Swaps in a nanobody directed at a polymerase nucleotidyl transferase domain-containing protein

Target sequence: MKEEVKKILLEIVEKLKREYKPIKIILYDSYAYGNPTEDSDIDLLILKNTNKRRVDRFVQVKRIIYNPNCKIPVSPLVYSPEELEERLRIGDDFIKEIIQKGTILYERASS

Starting nanobody sequence: DVQLQASGGGSVQAGGSLRLSCVASQNINQFILLGWYRQVPGSQRERVALIADGDAVYAGSVEGRFTISRDNAKNSIYLQMNNLKPEDSAVYYCRAMGADDYWGQGTQVTVSS

A model of the two together, with the target as the first chain:
Amino acid sequence: MKEEVKKILLEIVEKLKREYKPIKIILYDSYAYGNPTEDSDIDLLILKNTNKRRVDRFVQVKRIIYNPNCKIPVSPLVYSPEELEERLRIGDDFIKEIIQKGTILYERASS
Amino acid sequence: DVQLQASGGGSVQAGGSLRLSCVASQNINQFILLGWYRQVPGSQRERVALIADGDAVYAGSVEGRFTISRDNAKNSIYLQMNNLKPEDSAVYYCRAMGADDYWGQGTQVTVSS
Repeated sequence: MKEEVKKILLEIVEKLKREYKPIKIILYDSYAYGNPTEDSDIDLLILKNTNKRRVDRFVQVKRIIYNPNCKIPVSPLVYSPEELEERLRIGDDFIKEIIQKGTILYERASS
Repeated sequence: DVQLQASGGGSVQAGGSLRLSCVASQNINQFILLGWYRQVPGSQRERVALIADGDAVYAGSVEGRFTISRDNAKNSIYLQMNNLKPEDSAVYYCRAMGADDYWGQGTQVTVSS
């Protein structure tokens, strides 16, 4: 992974830790286990205890991580624990791949 | 293959407390979600509590009375059940969810009026 991309990810994680307080952040797809191109997004699965609509979560995260100097698009996907449990129950292969192959960027300590 | 062994069930009077334990045969850090579920004969198994790292969510009927927790060093998850009611009587199952999905064998909780 390029050093520039590592710096971008660290900044995103720090902003989200401070301003969103997620449970976990997982990097997936091209930048985690693929071959990223100039057209590739930074794809993030964000686990957050929230009742907000998905579009409102997306907007909130995009606002928090906004950086006009970052040229790589960031695609956040926010799930609550209940929603993640349902995706796993039905055998969602997309979610299972993220959990199996993704890179954990942040996780909150258990009590 | 992961084995989950649930224990700590029993009979208790209404208002009482029980602590359920679930011990995994492997490191529970590999699972993105851990949970407790319960089932009354003739009904579907229902979610009681989930824990994801440092956050927990609860069914409305148990919120404020039950606490899920985990101890990674002991590969264990717990359910502290306080102020128990007769409607809490059920078989309680622990569950570990990741790329694969595992269930414990269940432990019976019986609450008398």

Residues are numbered sequentially along each chain, without an antibody numbering scheme. Every structure and binding effect described here is a computed prediction, and none is a measurement.

The site on the target includes helical residues P81, E82, L84, E85, L88, I99 and Q100, strand residues I23, K24, E107 and R108, and the tail around S110. In the starting model, the binder's CDR1 residues I32 and L33 cover the area around target L84. Binder Y37, R47 and R95 make polar contacts with target E85, CDR2 runs from target E82 to the strands and tail, and CDR3 reaches target Q100. Each step modifies the best design so far and is compared with it.

Step 1. Three swaps are made to the binder: D53->G and G54->D in CDR2, and A99->P in CDR3. The predicted outcome is an improvement in binding. Binder D53 forms a salt bridge with target K24 but also sits near the like charge of target E107, and glycine removes both interactions. The new D54 hydrogen-bonds to the backbone of target S111, while the proline adds contact with target I99 to the existing one with Q100. Relieved repulsion and added contact may both help, though their shares cannot be separated. All three swaps are carried forward.

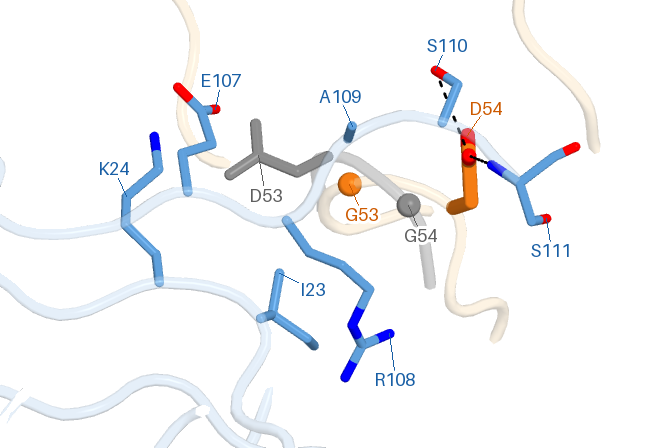
Binder swaps D53->G and G54->D near target K24, E107 and S111, with old side chains in gray, new ones in orange and target residues in blue. Each close-up shows one of several predicted models, with close polar atoms joined by dashes; the description keeps to bonds found in a majority of the models.

Step 2. In silico, L33->F, L50->T and G53->V together should lower affinity sharply. Binder L33 lies against target P81, L84 and E85, and L50 also meets E85. The variant cannot be placed reliably on the target, so its contacts are unknown. Reshaping both leucines may spoil their fit to this helix. The swaps are dropped.

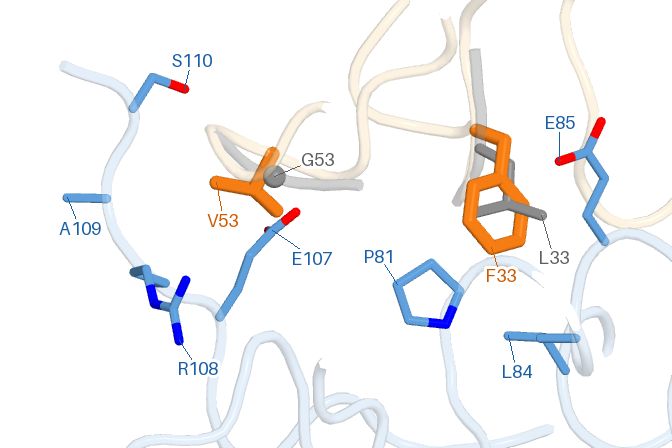
Binder swaps L33->F and G53->V, with target P81, L84, E85 and E107.

Step 3. D101->S, in CDR3, is expected to improve binding. Neither side chain makes lasting contact with the target. Elsewhere, binder I32 gains contact with target K24, and binder R47 settles against target E85. The effect may be indirect, through loop shape or the removal of a negative charge, but the contacts do not establish a cause. S101 joins the best design so far.

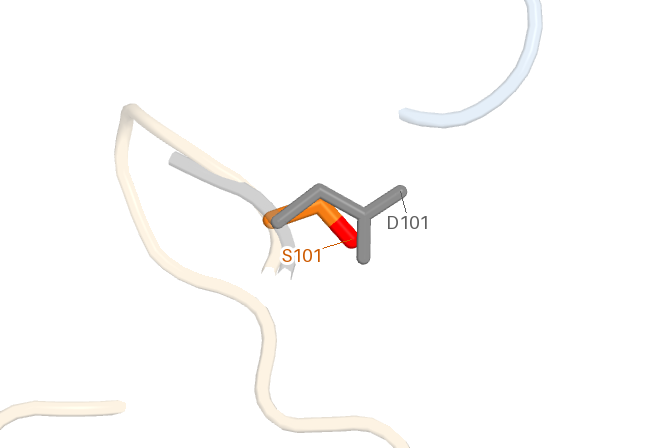
Binder swap D101->S, with no target residue near enough to be drawn.

Step 4. Carrying D55->T, G98->T and P99->I, the binder is predicted to bind the target much less readily. At CDR2 position 55, the salt bridge with target R108 becomes a neutral hydrogen bond. T98 only grazes the target, as the glycine does, and the isoleucine adds contact with target K96. Binder I32 loses target K24 and L47. The missing charge pair is a plausible cause, though it is not tested alone here. None of the swaps is kept.

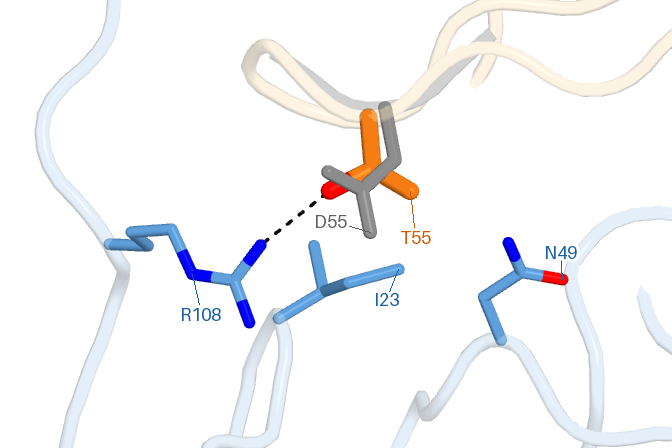
Binder swap D55->T, with target I23, N49 and R108.

Step 5. With R95->Y, G98->V and P99->Q, all in CDR3, the modelled hold on the target loosens greatly. No dependable complex emerges. The swaps remove the arginine that pairs with target E85, add bulk near target L88, and replace the proline lying against target I99 and Q100. Any of these could matter, and the set is discarded.

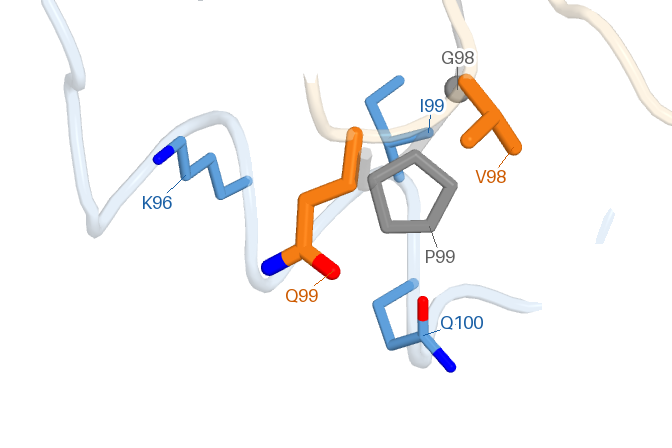
Binder swaps P99->Q and G98->V, with target K96, I99 and Q100.

Step 6. The binder receives A52->D, D54->S and P99->A, and the computed outcome is a steep decline in binding. The variant's position on the target is uncertain. Binder A52 rests on target I23 and P81, a nonpolar spot where a carboxylate would probably be costly to bury. The other swaps alter a light contact with target S110 and undo the proline from step 1. The best design so far is unchanged.

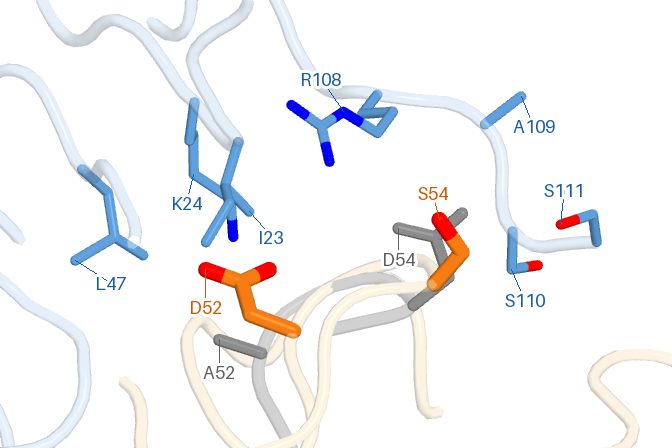
Binder swaps A52->D and D54->S, with target I23, L47 and S110.

Step 7. In silico, P99->E alone should reduce affinity greatly. The glutamate hydrogen-bonds to target Q100 but gives up the proline's contact with target I99. This suggests that a new polar bond does not make up for the nonpolar ring, which also restricts the CDR3 backbone. The binder keeps P99.

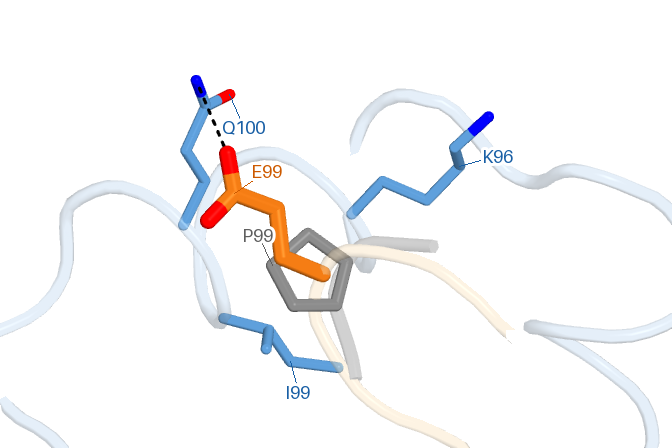
Binder swap P99->E, with target K96, I99 and Q100.

Step 8. V57->R, in CDR2, is expected to weaken binding. The valine touches target P81 and E82. The arginine leaves P81, forms a salt bridge with E82 and hydrogen-bonds to target N49 and N51, while binder D55 loses its contact with N49. The new bonds may not repay the cost of ordering a long, flexible side chain and stripping it of water. The swap is not retained.

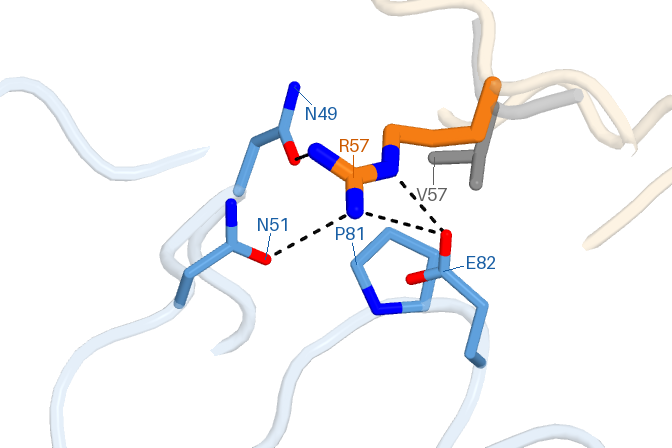
Binder swap V57->R, with target N49, N51, P81 and E82.

Step 9. Given D55->N, the binder is predicted to engage the target far less readily. Asparagine is nearly the same shape as aspartate and still touches target I23 and N49, but the salt bridge with target R108 disappears, along with a few contacts elsewhere. This single swap points to the negative charge as the important feature of the position, consistent with step 4. D55 stays.

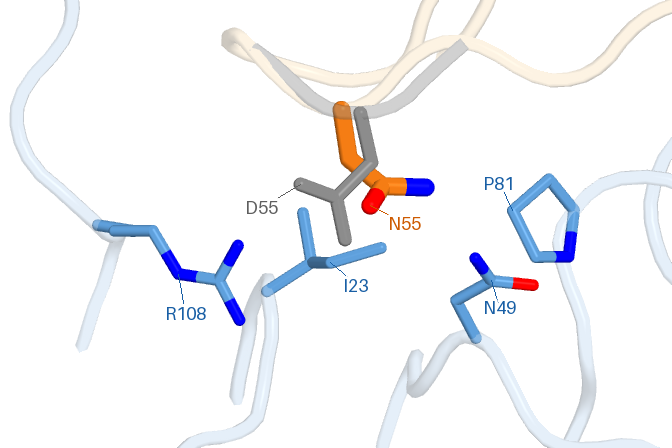
Binder swap D55->N, with target I23, N49 and R108.

Step 10. With I32->T, L33->R and L50->G, the computed hold on the target becomes much looser. The three original binder side chains together cover target K24, L47, P81, L84, E85 and I99. The swaps make one more polar, charge another and remove the third, which probably dismantles much of the nonpolar contact surface. No trustworthy arrangement of the two chains is found, and the swaps are set aside.

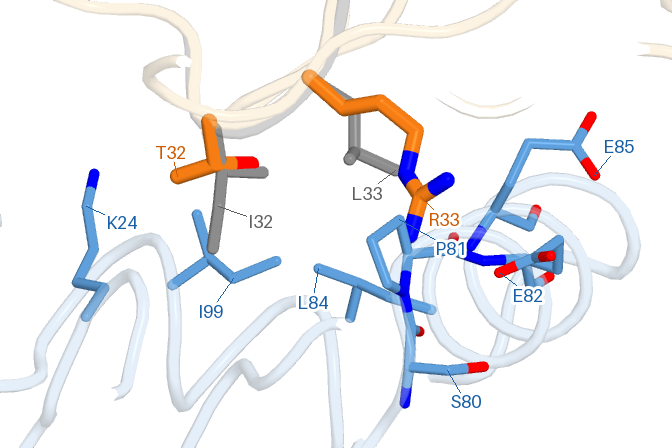
Binder swaps L33->R and I32->T, overlaid on the earlier design's pose, with target K24, P81, L84, E85 and I99.

Step 11. The same binder positions take I32->L, L33->F and L50->S. The predicted result is a large decline in binding, again without a reliable complex. Both CDR1 residues remain hydrophobic, but their shapes change where they meet target L84, and serine offers far less surface to target P81 and E85 than leucine. This step cannot distinguish those effects. The original residues remain.

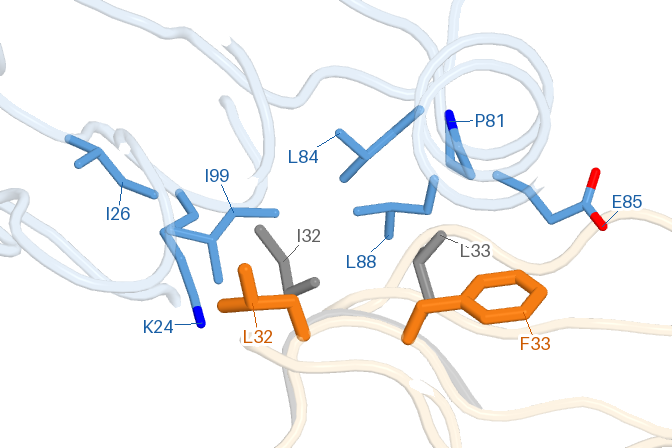
Binder swaps I32->L and L33->F, overlaid on the earlier design's pose, with target K24, P81, L84 and I99.

Step 12. In silico, L33->S, D54->N and D55->A should cut affinity substantially. The model leaves the binding geometry unresolved. Serine shortens the side chain facing target P81 and L84, N54 removes a charge near target S110, and alanine cannot pair with target R108. Given step 9, the lost charge at binder position 55 might be enough by itself. Nothing is carried forward.

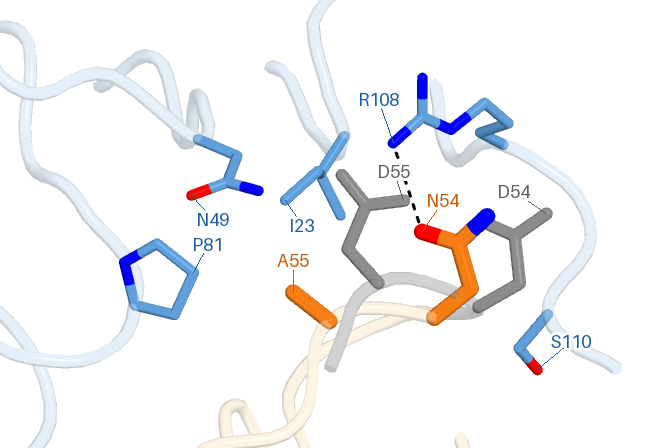
Binder swaps D55->A and D54->N, with target I23, R108 and S110.

Step 13. The CDR2 combination A52->Y, D54->G and V57->T is expected to weaken binding considerably. The tyrosine touches the same target residues as the alanine, I23 and P81. G54 stays in light contact with target S110, and T57 trades contact with target P81 for a hydrogen bond to E82. Binder D55 loses target I23, and binder I32 loses target K24 and L47. The large ring may be displacing nearby parts of the interface, although no swap is isolated. The combination is dropped.

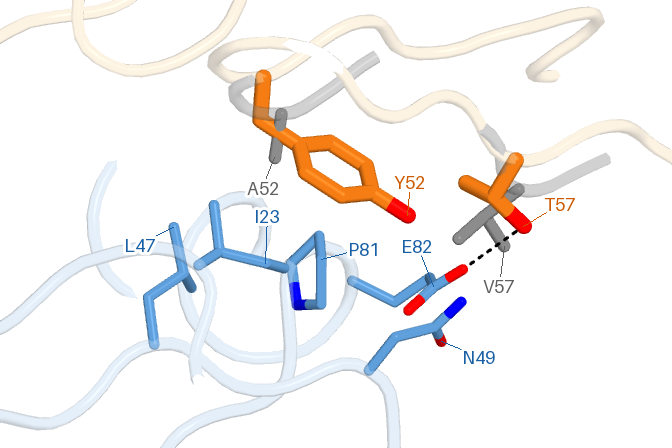
Binder swaps A52->Y and V57->T, with target I23, P81 and E82.

Step 14. With L50->S as its only change, the binder is predicted to bind much less readily, and it has no well-defined placement on the target. The leucine lies against target P81 and E85, and a small polar residue probably leaves that surface uncovered. This swap alone could account for step 11, and the reading also fits the threonine and glycine of steps 2 and 10. L50 is retained.

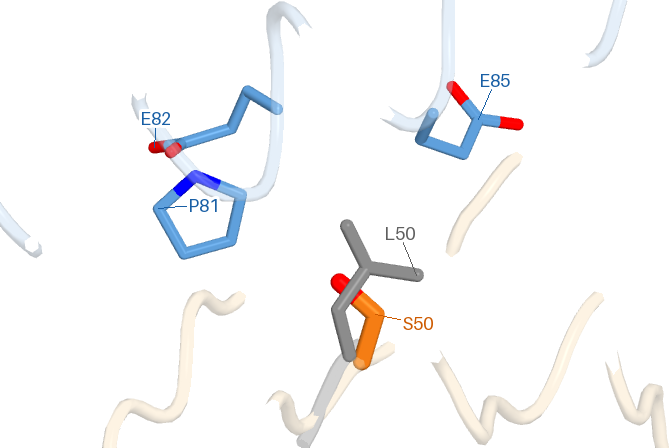
Binder swap L50->S, overlaid on the earlier design's pose, with target P81, E82 and E85.

Step 15. With L33->F, R95->Y and P99->Y, the modelled hold on the target slackens greatly. F33 keeps the leucine's partners, but neighboring binder I32 loses target K24, L47 and L84. Y95 replaces the salt bridge with target E85 by a hydrogen bond, and Y99 gains target K96 while losing I99. New contacts also form with target L88 and R89. The three rings appear to shift the interface at the expense of its existing nonpolar contacts and a charge pair. None is adopted.

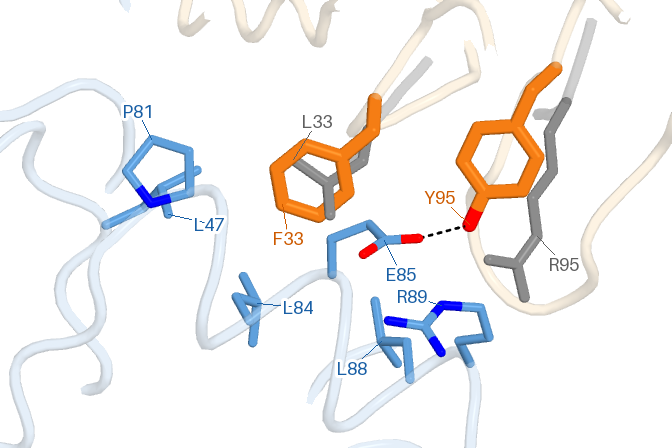
Binder swaps L33->F and R95->Y, with target P81, L84, E85 and R89.

Step 16. One swap is made to the binder, A52->R, and the computed outcome is a large decline in binding. No credible complex is obtained. The alanine fits against target I23 and P81, where a long, charged side chain probably has neither room nor a suitable environment. The aspartate and tyrosine variants of steps 6 and 13 are also consistent with a need for a small residue. A52 stays.

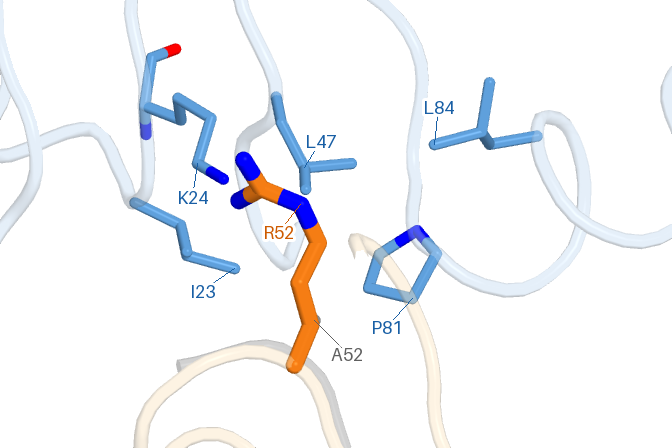
Binder swap A52->R, overlaid on the earlier design's pose, with target I23, K24 and P81.

Step 17. In silico, I32->V, D55->G and G98->N should lower affinity by a wide margin. The shorter valine keeps target L84 and I99 but no longer reaches K24 or L47. G55 forfeits the salt bridge with target R108, and N98 only brushes target I99. A new backbone hydrogen bond from binder A56 to target N49 apparently does not compensate. The best design so far stands.

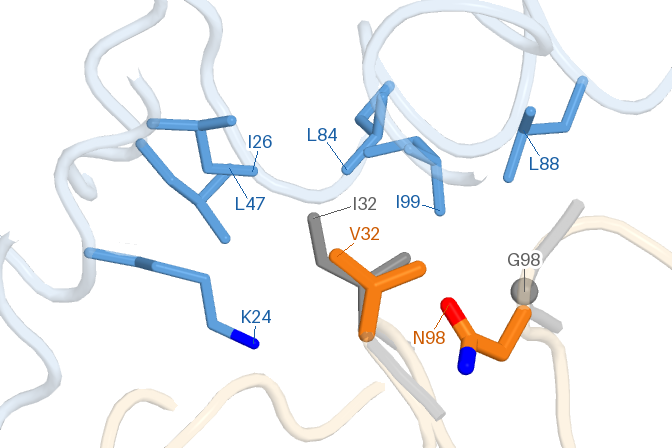
Binder swaps I32->V and G98->N, with target K24, L47, L84 and I99.

Step 18. G53->N, V57->T and M97->L are together expected to improve binding. Where the glycine makes almost no contact, N53 lies against target I23 and S110 and hydrogen-bonds to target E107 and the backbone of R108. Unlike the starting aspartate, its neutral amide can donate hydrogen bonds without repelling E107. T57 hydrogen-bonds to target E82, and L97 in CDR3 makes fuller contact with target E85 and L88 than the methionine. Binder D54 also bonds to target S111. No swap can be credited alone, and T57 also appears in the weaker variant of step 13. All three are carried forward.

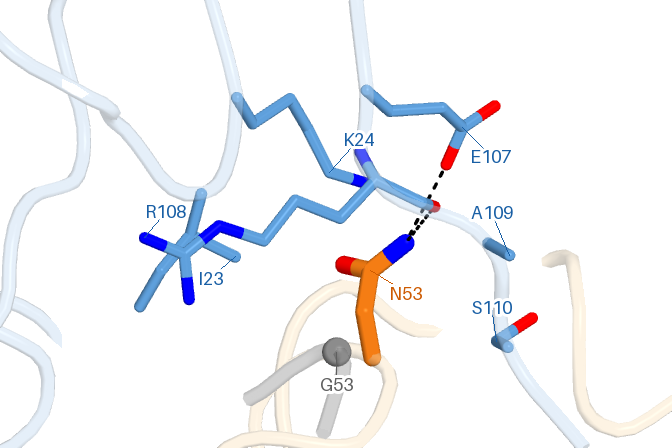
Binder swap G53->N, with target I23, E107, R108 and S110.

Step 19. Carrying N29->Y, A56->V and P99->N, the binder is predicted to bind far less readily, and its placement becomes unreliable. The first two swaps add bulk at binder positions that only skim target S110 and N49, respectively. The third puts a polar residue in place of the proline against target I99, so it may share the drawback seen in step 7. The swaps are discarded.

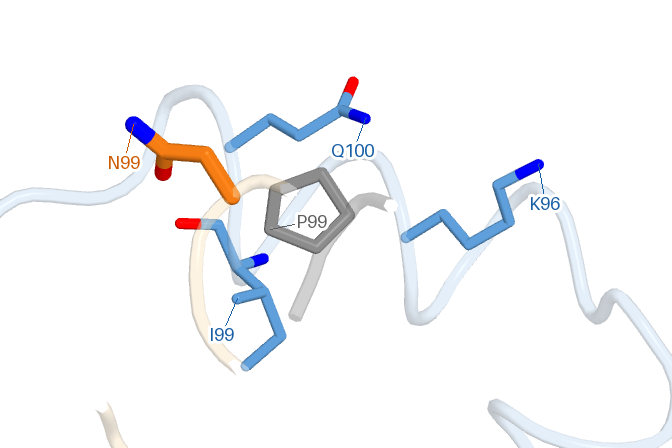
Binder swap P99->N, with target K96, I99 and Q100.

The best design overall comes from step 18 and differs from the start by D53->N, G54->D, V57->T, M97->L, A99->P and D101->S. It is predicted to bind far better than the starting nanobody, and its interface is modelled with confidence. Binder framework residues R70 and N72 also meet the target's tail at S110 and S111.

Final nanobody sequence: DVQLQASGGGSVQAGGSLRLSCVASQNINQFILLGWYRQVPGSQRERVALIANDDATYAGSVEGRFTISRDNAKNSIYLQMNNLKPEDSAVYYCRALGPDSYWGQGTQVTVSS

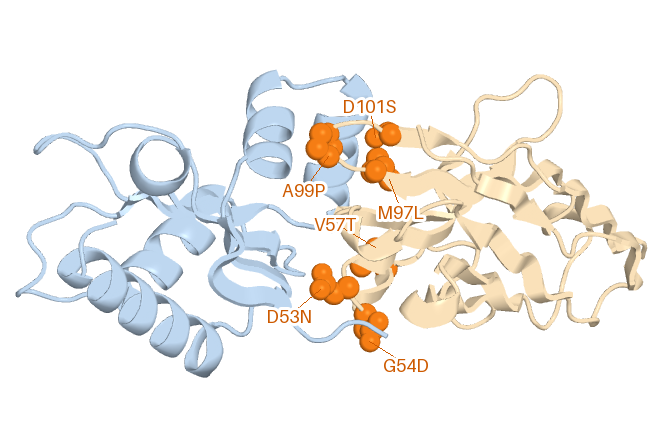
The whole final complex, with the target in pale blue, the binder in pale orange and side chains that differ from the start as orange spheres.

For this target, the predictions favor aliphatic side chains over the surface formed by its P81, L84, L88 and I99. Binder I32, L33, L50, L97 and P99 supply them, with a small A52 against target I23. The favored polar contacts are a negative charge at binder position 55 for target R108, and binder Y37 and R47 around target E85, with R95 also retained. At the edges, the best design uses a neutral amide at position 53 for target E107, a threonine at 57 for target E82, and D54 for the tail. Away from the interface, serine is preferred to aspartate at binder position 101.

Single swaps give the firmest predictions of what to avoid in the binder: neutralizing D55, shrinking L50 to serine, or placing arginine at 52 or 57 or glutamate at 99. Evidence against changing I32, L33, R95 and G98 comes only from combinations. Added hydrogen bonds and salt bridges are not enough in these models when they come at the cost of the existing nonpolar fit.